# Reading the charged and greasy face of a PTS EIIB domain with a nanobody

The surface in question is a patch where helix, loop and strand meet. A helix near the target's C-terminus supplies Lys94, Asn95, Tyr99, Glu101, Thr102 and Leu103, with Leu104 just beyond it. Beside it lie Asn84 in a loop, Asp86 and Asp87 at the start of another helix, Gln30 from a third, and Lys4 on a strand. Charges of both signs sit close to greasy and aromatic side chains.

The target is a PTS EIIB type-3 domain-containing protein from Facklamia; EIIB domains pass phosphate along to sugars entering the bacterial cell. The binder is a nanobody. Everything here is computed, not measured: the structures are models, and the outcomes are predictions of binding drawn from the model's own scoring of the interface.

Target sequence: MSKKMILLACGTGMSTTMLVNKIKKIVQDQELNYDFHACSMDEANAIMDQEKVDVLLLGPQVAYMENSISKARAPQGINVGVINKDDYGLANGKNVLTYAETLL

Starting nanobody: QVQLQESGGGLVQAGGSLRLSCAASGRTFSTYVMGWFRQAPGTEREFVAAIRWSDDSIYYADSVKGRFTISIDKAKNTVYLQMNSLKPEDTAVYYCAAIDLLSKRPKPRYWGQGTQVTVSS

Here is the predicted structure of the unmutated complex.
Amino acid sequence: MSKKMILLACGTGMSTTMLVNKIKKIVQDQELNYDFHACSMDEANAIMDQEKVDVLLLGPQVAYMENSISKARAPQGINVGVINKDDYGLANGKNVLTYAETLL
Amino acid sequence: QVQLQESGGGLVQAGGSLRLSCAASGRTFSTYVMGWFRQAPGTEREFVAAIRWSDDSIYYADSVKGRFTISIDKAKNTVYLQMNSLKPEDTAVYYCAAIDLLSKRPKPRYWGQGTQVTVSS
Repeated sequence: MSKKMILLACGTGMSTTMLVNKIKKIVQDQELNYDFHACSMDEANAIMDQEKVDVLLLGPQVAYMENSISKARAPQGINVGVINKDDYGLANGKNVLTYAETLL
Repeated sequence: QVQLQESGGGLVQAGGSLRLSCAASGRTFSTYVMGWFRQAPGTEREFVAAIRWSDDSIYYADSVKGRFTISIDKAKNTVYLQMNSLKPEDTAVYYCAAIDLLSKRPKPRYWGQGTQVTVSS
């Protein structure tokens, strides 16, 4: 079974926790065939080294890494995007997931 | 097969408005995300806006938020991009995209031919 693997690399904090929980609930409630995992950037790098990843989303705290990560991961077919500040801060889980889906 | 046809591009003065259309055909789109991307010469194609067909969830790039509005007419299978307060930096070829959420393919997206938008000072 081919699942789409979506990573969210972010810092720690209340907005991050709320956003992650809302996205996981949407994936579960809509029975979407995604593996969704929120992690630190170090954990994301480890996962991308070991497993097939389709999309990497960057939270604002790690957004500065977008260019370097995109260059490094392009050969693996990993599409990288930065979550906009408003949807991240307001924990708009549906909007963020829609963005990730444009990157699949 | 999925076919996407953009229209509505053109030349406009800074501060002006344009409305792009993307007529989609060839499939039922209920499990798709529809989007707009753009590409200026010498740059990578960049994300602009997206709308999820099933639940109308919308996402905008920071650079266009507040100025652009994406919408869908499901009866006409048409996606729109209303572009207001246009800036010279918005000059690009705008591409409609359709992303098949159920596809098992590595890159499950279809592209239109693009429509040129030119914003002059």

Residues are numbered straight along each chain, not by an antibody scheme. Each candidate is compared with the best design so far, called the reference, which at first is the starting nanobody.

## The end of CDR3 and the edge of CDR2

How would you rate Asp56Gly + Pro108Asn + Arg109His: helps, hurts, or neutral? It hurts, by a large predicted margin, and the reference stays as it is. In the reference, Arg109, late in CDR3, hydrogen-bonds through its side chain to the backbone of the target's Leu103 and Leu104, while neighboring Pro108 packs against Leu104. Asp56, in CDR2, has no steady contact. The model finds no reliable placement for the candidate, so the new contacts are unknown. Histidine is shorter than arginine and may not replace its hydrogen bonds, but three changes came together and none can be blamed alone.

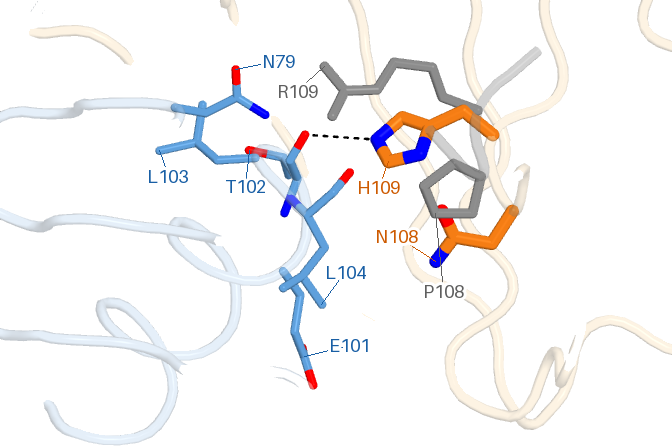
Arg109His and Pro108Asn, with the old side chains in gray, the new ones in orange and target residues including Glu101, Thr102, Leu103 and Leu104 in blue. Only one of the repeated predictions is pictured each time, with dashes for its possible hydrogen bonds; only those that persist from model to model count as bonds in the text.

I'd be much obliged if you could tell me whether Ser57Ile + Ile58Asn + Ile99Lys improves the binder's affinity for the target. No, the predicted affinity drops sharply, and the reference is kept. In CDR2, Ser57 rests against the target's Lys94, and Ile58 hydrogen-bonds to Asn95 through its own backbone. In CDR3, Ile99 packs on Thr102. The model cannot place this candidate with confidence either. One likely contributor is Ile99Lys, which puts a charge where a greasy side chain had been.

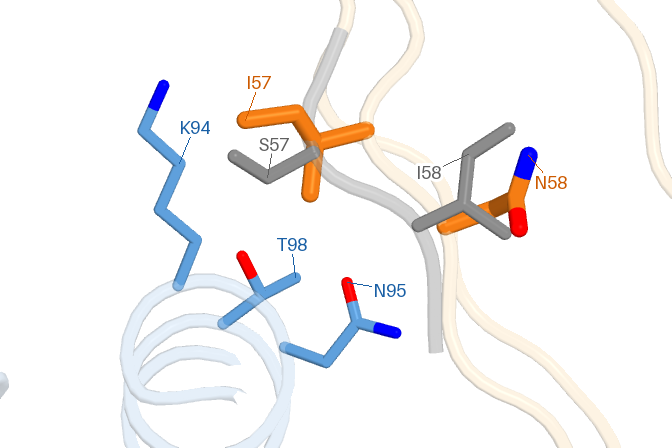
Ser57Ile and Ile58Asn beside the target's Lys94, Asn95 and Thr98.

## The tip of CDR3, by the target's N-terminus

If we introduced Leu101Tyr + Leu102Asn + Lys104Asp, should we expect the binder to improve? Yes, a plain improvement is predicted, and all three substitutions are carried forward. Leu101 packs only on the target's Glu101; Tyr101 keeps that contact and adds Leu32 and Tyr34. Lys104 had only a faint contact with the target's Lys4, whereas Asp104 packs on Met1. Asn102, like the leucine before it, has no steady contact. Nearby, the backbone of Ser103 gains a hydrogen bond to Lys4, while Asp62 loses its packing on Asn84. Replacing a positive charge near a lysine with a negative one plausibly helps, though the larger aromatic side chain at 101 may matter as much.

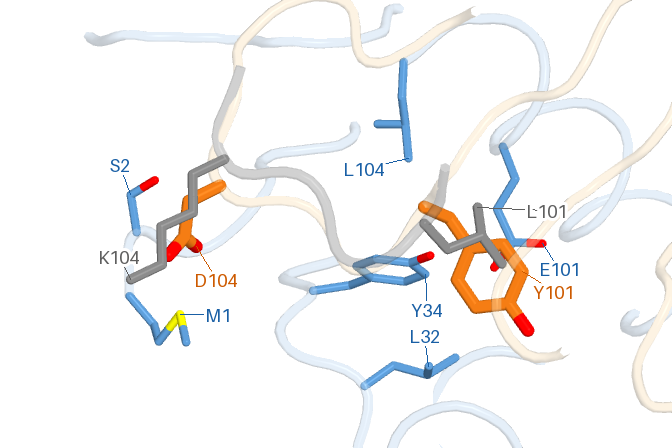
Leu101Tyr and Lys104Asp near the target's Met1, Ser2, Leu32, Tyr34, Glu101 and Leu104.

## The center of CDR2 and the end of CDR3

Can you tell me, please, whether binding gets worse or better with Ala50Ser + Tyr59Asn + Arg109Gln? Much worse, most likely, so the reference does not change. Tyr59 is a hub of the CDR2 contact: it hydrogen-bonds to both the side chain and the backbone of the target's Asn84, and packs on Asn84, Asp87, Asn95 and Tyr99. Arg109 holds the backbone of Leu103 and Leu104, while Ala50 only grazes Thr98 and Thr102. No trustworthy pose emerges for the candidate. Asparagine is polar but lacks tyrosine's aromatic ring, which may cost much of that packing; the glutamine at 109 could contribute too.

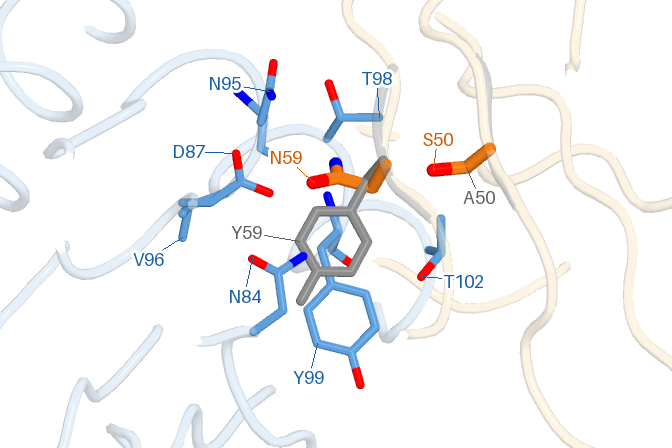
Tyr59Asn and Ala50Ser, laid onto the earlier design's pose, near the target's Asn84, Asp87, Asn95 and Tyr99.

Where would you put Tyr32Phe + Ile58Thr + Pro108Asn: helps, hurts, or neutral? It helps, with a plain predicted gain, and the trio joins the reference. Asn108 exchanges proline's packing on the target's Leu104 for a side-chain hydrogen bond to that residue's backbone. Thr58 keeps only a slight contact with Asn95, and position 32, in CDR1, has no steady contact before or after. Elsewhere, Lys65 adds a salt bridge with Asp87, and Asp104 now packs on and hydrogen-bonds to Ser2. There are losses as well: Tyr101 lets go of Leu32 and Tyr34, and Arg105 loses its backbone hydrogen bond to Lys4. Asparagine's polar side chain offers hydrogen bonding that proline's cannot, a reasonable but unisolated explanation.

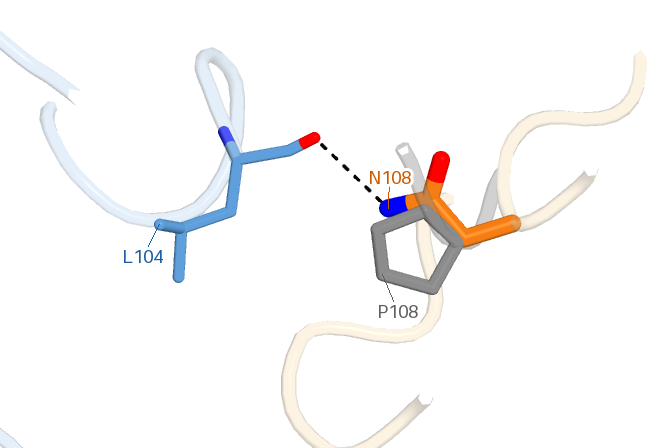
Pro108Asn beside the target's Leu104.

## Arg52, Asp55 and the helix they face

Would Arg52His + Ser103Gln + Asn108Leu improve the affinity of this binder for the target? No, a large drop in affinity is predicted, and the reference stands. Arg52, in CDR2, hydrogen-bonds to the target's Gln30 and both packs on and forms a salt bridge with Glu101. Ser103 reaches Lys4 through its backbone, and Asn108 holds the backbone of Leu104. The candidate's pose is too uncertain to read. Histidine is shorter and less reliably charged than arginine, so a weakened pairing with Glu101 is plausible; leucine at 108 also gives up a polar side chain.

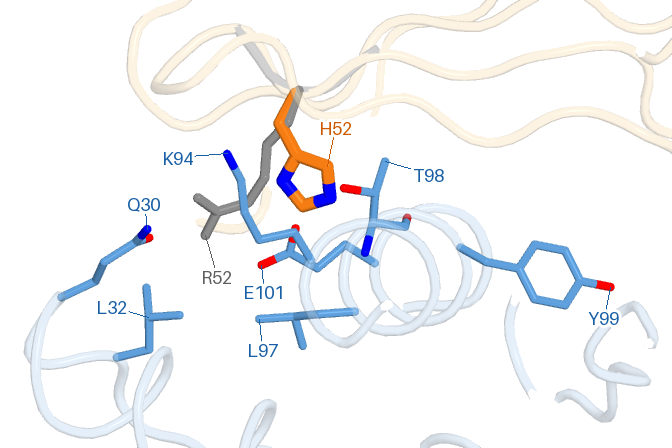
Arg52His, laid onto the earlier design's pose, near the target's Gln30, Thr98, Tyr99 and Glu101.

If we made Val33Ile + Asp55Ser + Asn102Glu, should we expect a better binder? No, expect a steep decline; nothing is carried forward. Val33, in CDR1, packs on the target's Glu101 and Thr102. Asp55, in CDR2, hydrogen-bonds to Gln30, and Asn102 just brushes Met1. These are modest changes in side chain, and with no dependable pose for the candidate, the contacts do not explain so large a loss.

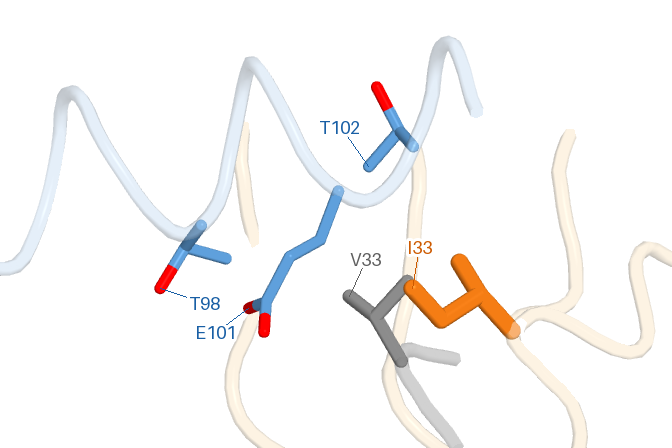
Val33Ile near the target's Thr98, Glu101 and Thr102.

Does binding to the target get worse or better with Ala50Ser + Asp55Gln + Tyr59Leu? Worse, most likely, and by a wide margin, leaving the reference in place. The reference has Tyr59 bonded to and packed around Asn84, Asp55 hydrogen-bonded to Gln30, and Ala50 in marginal contact with Thr98 and Thr102. What replaces these is unclear, because the model does not settle on a pose. Leucine is greasy but has no hydroxyl for hydrogen bonding, a likely handicap beside Asn84.

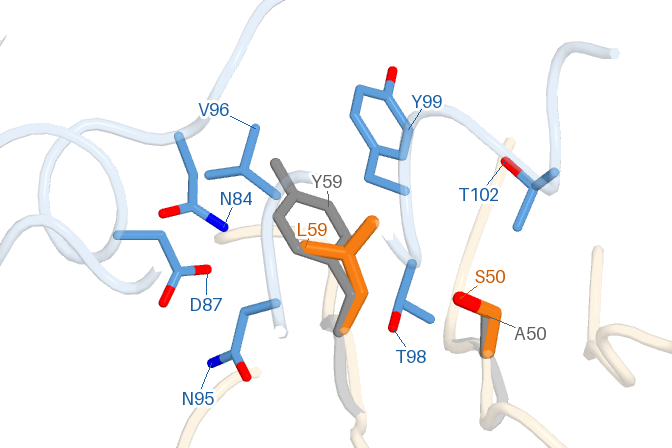
Tyr59Leu and Ala50Ser, laid onto the earlier design's pose, near the target's Asn84, Asp87, Asn95 and Tyr99.

## CDR3's tip and Tyr59, side by side

Rate Tyr101Leu + Asn102Phe + Asp104Lys: a help, a hindrance, or neither? A hindrance, and a large one by prediction, so the reference is unchanged. Two of these changes restore the starting residues, Leu101 and Lys104. In the reference, Tyr101 packs on the target's Glu101, while Asp104 packs on Met1 and Ser2 and hydrogen-bonds to Ser2's side chain and backbone. Asn102 makes only light contact with Met1. The candidate has no convincing pose, but lysine at 104 brings back a positive charge near Lys4, which probably counts against it.

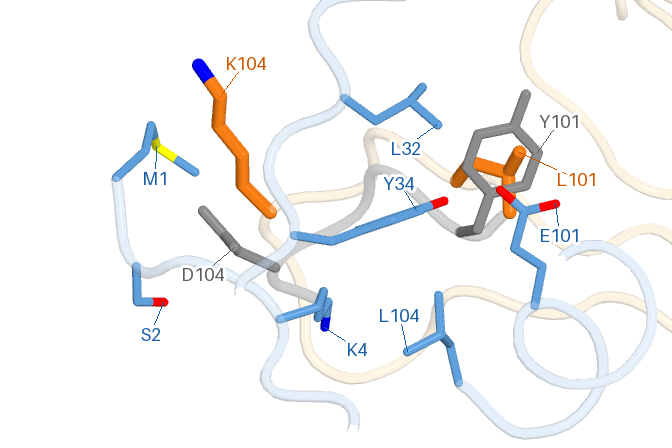
Tyr101Leu and Asp104Lys near the target's Met1, Ser2, Lys4, Leu32, Tyr34 and Glu101.

I'd be glad to know whether Tyr59Val + Tyr101Phe + Ser103Asn improves the predicted affinity. It does not: affinity is expected to fall far, and the reference holds. Tyr59 carries its hydrogen bonds and packing around Asn84, Tyr101 packs on the target's Glu101, and Ser103's backbone reaches Lys4. The model offers no firm pose for the replacements. Valine lacks both the ring and the hydroxyl of tyrosine, so it is a plausible weak point, though not a proven one.

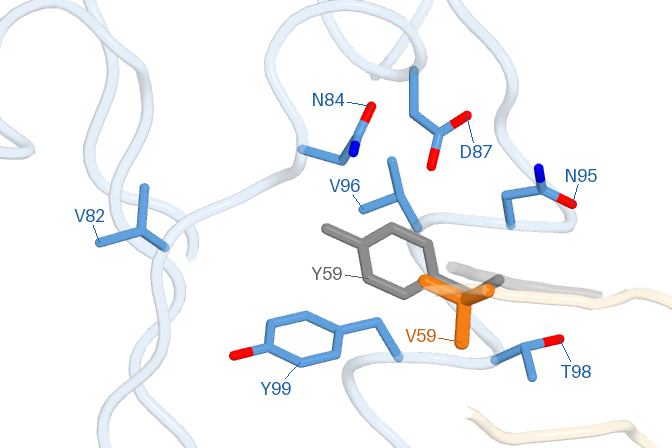
Tyr59Val near the target's Asn84, Asp87, Asn95, Thr98 and Tyr99.

Suppose we introduced Tyr59Leu + Tyr101Arg + Asn102Trp; should the binder improve? No, a marked decline is predicted, and the reference remains. This time the new contacts can be read. Leu59 packs on the target's Asn95, Thr98 and Tyr99, but loses the hydrogen bonds to Asn84 and the packing on Asn84 and Asp87. Arg101 adds a salt bridge with Glu101, and Trp102 packs on Met1 and Leu32. Arg52, meanwhile, swaps its hydrogen bond to Gln30 for one to Thr98 and no longer packs on Glu101. The gains evidently do not compensate in the model, perhaps because leucine cannot replace tyrosine's hydrogen bonds.

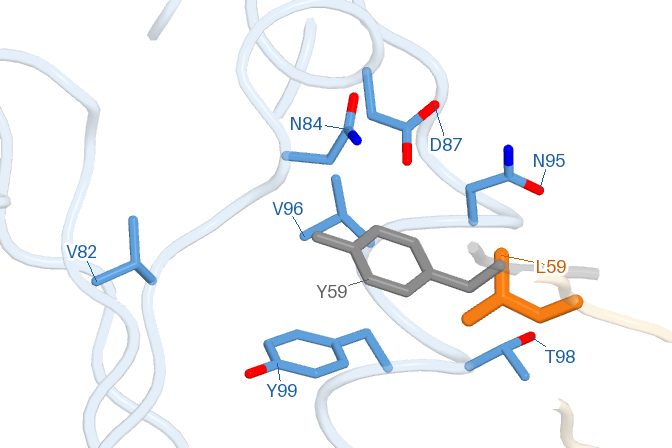
Tyr59Leu near the target's Val82, Asn84, Asp87, Asn95, Thr98 and Tyr99.

Would Asp55Tyr + Ser57Asp + Tyr59Lys make binding worse or better? Much worse, most likely, and the reference is retained. These three CDR2 positions face the target's Gln30, Lys94 and the Asn84 region in turn. An aspartate near Lys94 sounds attractive on charge alone, yet the combination yields no credible pose. Lysine at 59 has no aromatic ring, which may undercut the packing there.

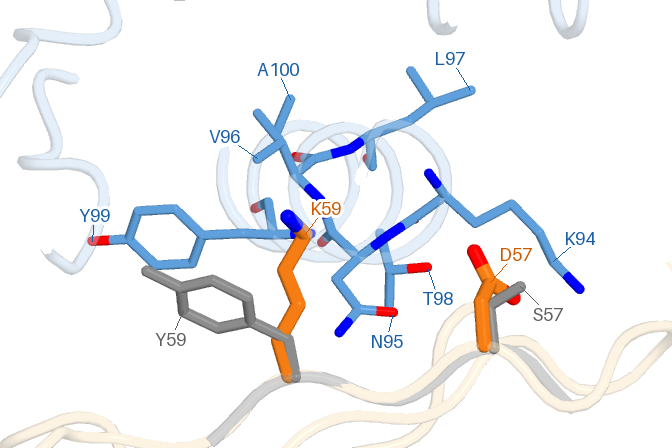
Tyr59Lys and Ser57Asp, laid onto the earlier design's pose, near the target's Lys94, Asn95, Thr98 and Tyr99.

## Around the rim, then back to the contacts

What rating would you give Thr31Asn + Asp56Gly + Lys107Asp: helps, hurts, or neutral? It helps; the prediction is plainly better, and all three enter the reference. None of these positions, in CDR1, CDR2 and CDR3 respectively, has a steady contact with the target before or after. The differences appear elsewhere: Tyr59 now also packs on the target's Thr98, and Arg109 packs on Leu103 and hydrogen-bonds to its backbone. How the substitutions lead to those shifts is not evident from the contacts.

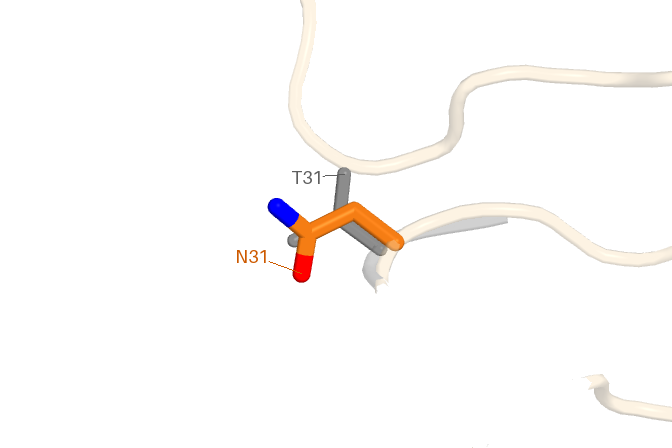
Thr31Asn, with no target residue close enough to be drawn.

Might Ile99Val + Tyr101Phe + Asp104Tyr raise the binder's affinity for the target? No, affinity is predicted to drop heavily, and the reference stays put. Asp104 now makes a salt bridge with the target's Lys4 besides its contacts with Met1 and Ser2. Tyr104 instead packs on Lys4 and hydrogen-bonds to Asn33. Val99 packs on Thr102, and Phe101 still packs on Glu101. Contacts fade elsewhere too, from Tyr59 to Thr98, Asn102 to Met1 and Arg109 to Leu103. Tyrosine has no negative charge to pair with Lys4, which likely accounts for part of the loss.

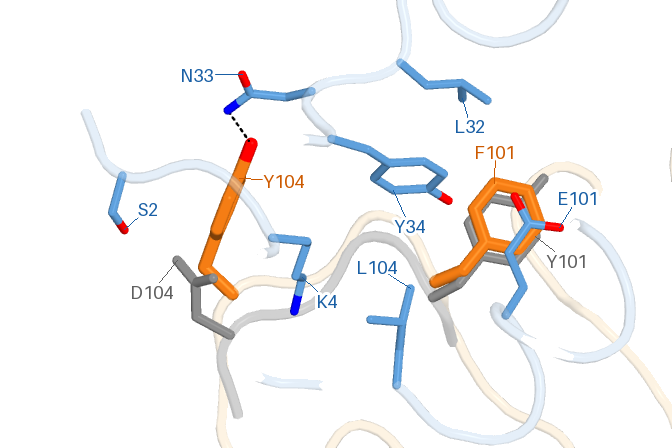
Asp104Tyr and Tyr101Phe near the target's Ser2, Lys4, Asn33, Tyr34 and Glu101.

If Arg52Tyr + Ser57Phe + Asn102Met went in, should we expect improvement? No, expect a pronounced decline, with the reference kept. Arg52 bridges the target's Gln30 and Glu101, Ser57 packs on Lys94, and Asn102 packs on Met1. No clear pose shows what the larger or greasier side chains do. A neutral tyrosine cannot form arginine's salt bridge with Glu101, a probable though unisolated cost.

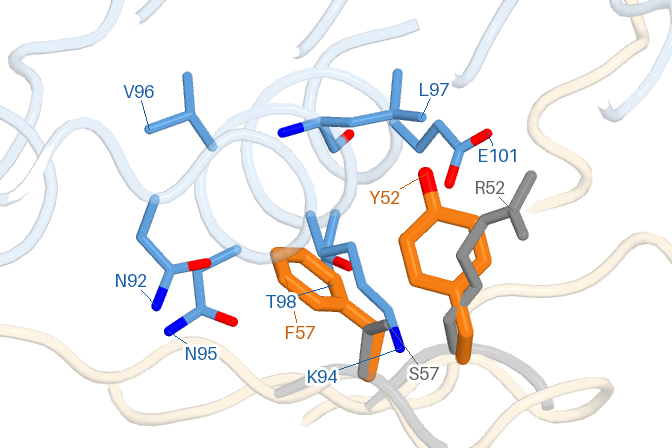
Arg52Tyr and Ser57Phe, laid onto the earlier design's pose, near the target's Lys94, Asn95, Thr98 and Glu101.

And with Arg52Gln + Tyr101Pro + Ser103Gly, is binding likely to be better or worse? Worse, and considerably so by prediction; the reference is not replaced. Arg52 and Tyr101 both meet the target's Glu101, while Ser103's backbone reaches Lys4. The candidate's own contacts remain unresolved. Glutamine is polar but uncharged, and proline has no aromatic ring, so both could weaken the contact with Glu101.

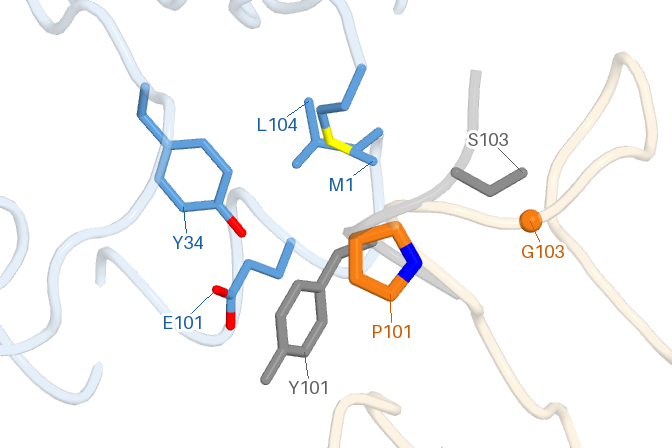
Tyr101Pro and Ser103Gly, laid onto the earlier design's pose, near the target's Met1, Tyr34, Glu101 and Leu104.

## The design that comes out ahead

The overall best is the reference that took in Thr31Asn + Asp56Gly + Lys107Asp. It also carries Tyr32Phe, Ile58Thr, Leu101Tyr, Leu102Asn, Lys104Asp and Pro108Asn, and is predicted to bind far better than the starting nanobody.

Final sequence: QVQLQESGGGLVQAGGSLRLSCAASGRTFSNFVMGWFRQAPGTEREFVAAIRWSDGSTYYADSVKGRFTISIDKAKNTVYLQMNSLKPEDTAVYYCAAIDYNSDRPDNRYWGQGTQVTVSS

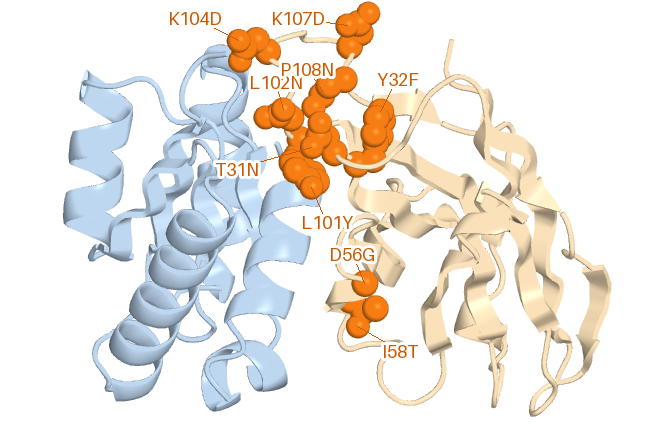
The whole final complex, with the target in pale blue, the binder in pale orange and the side chains that differ from the start as orange spheres.

## What this surface wants from a binder

The predictions favor a tyrosine at 59, where one side chain both packs and hydrogen-bonds around the target's Asn84. Asparagine, leucine, valine and lysine there all belong to candidates that fare far worse. They also favor arginine at 52, facing Gln30 and Glu101; histidine, tyrosine and glutamine appear only in losing company. Arginine at 109, holding the backbone at the end of the target's helix, looks similarly valuable against histidine or glutamine.

Near the target's N-terminus, the predictions favor a negative side chain at 104, close to Lys4 and Ser2, and it seems wise to avoid lysine there. Tyrosine at 101 came in with a gain, and none of its replacements did better, even an arginine that paired with Glu101. Asparagine at 108 is promising for its hydrogen bond to Leu104's backbone, though it also appears in one poor combination. At 57, a small serine beside Lys94 outlasts isoleucine, aspartate and phenylalanine.

Doubt remains throughout, because every candidate changed three positions at once. Asp56Gly, for one, appears in both a losing and a winning set, so a substitution's company matters. The last gain came from positions that do not touch the target, a reminder that the rim deserves attention even when its contribution is hard to explain.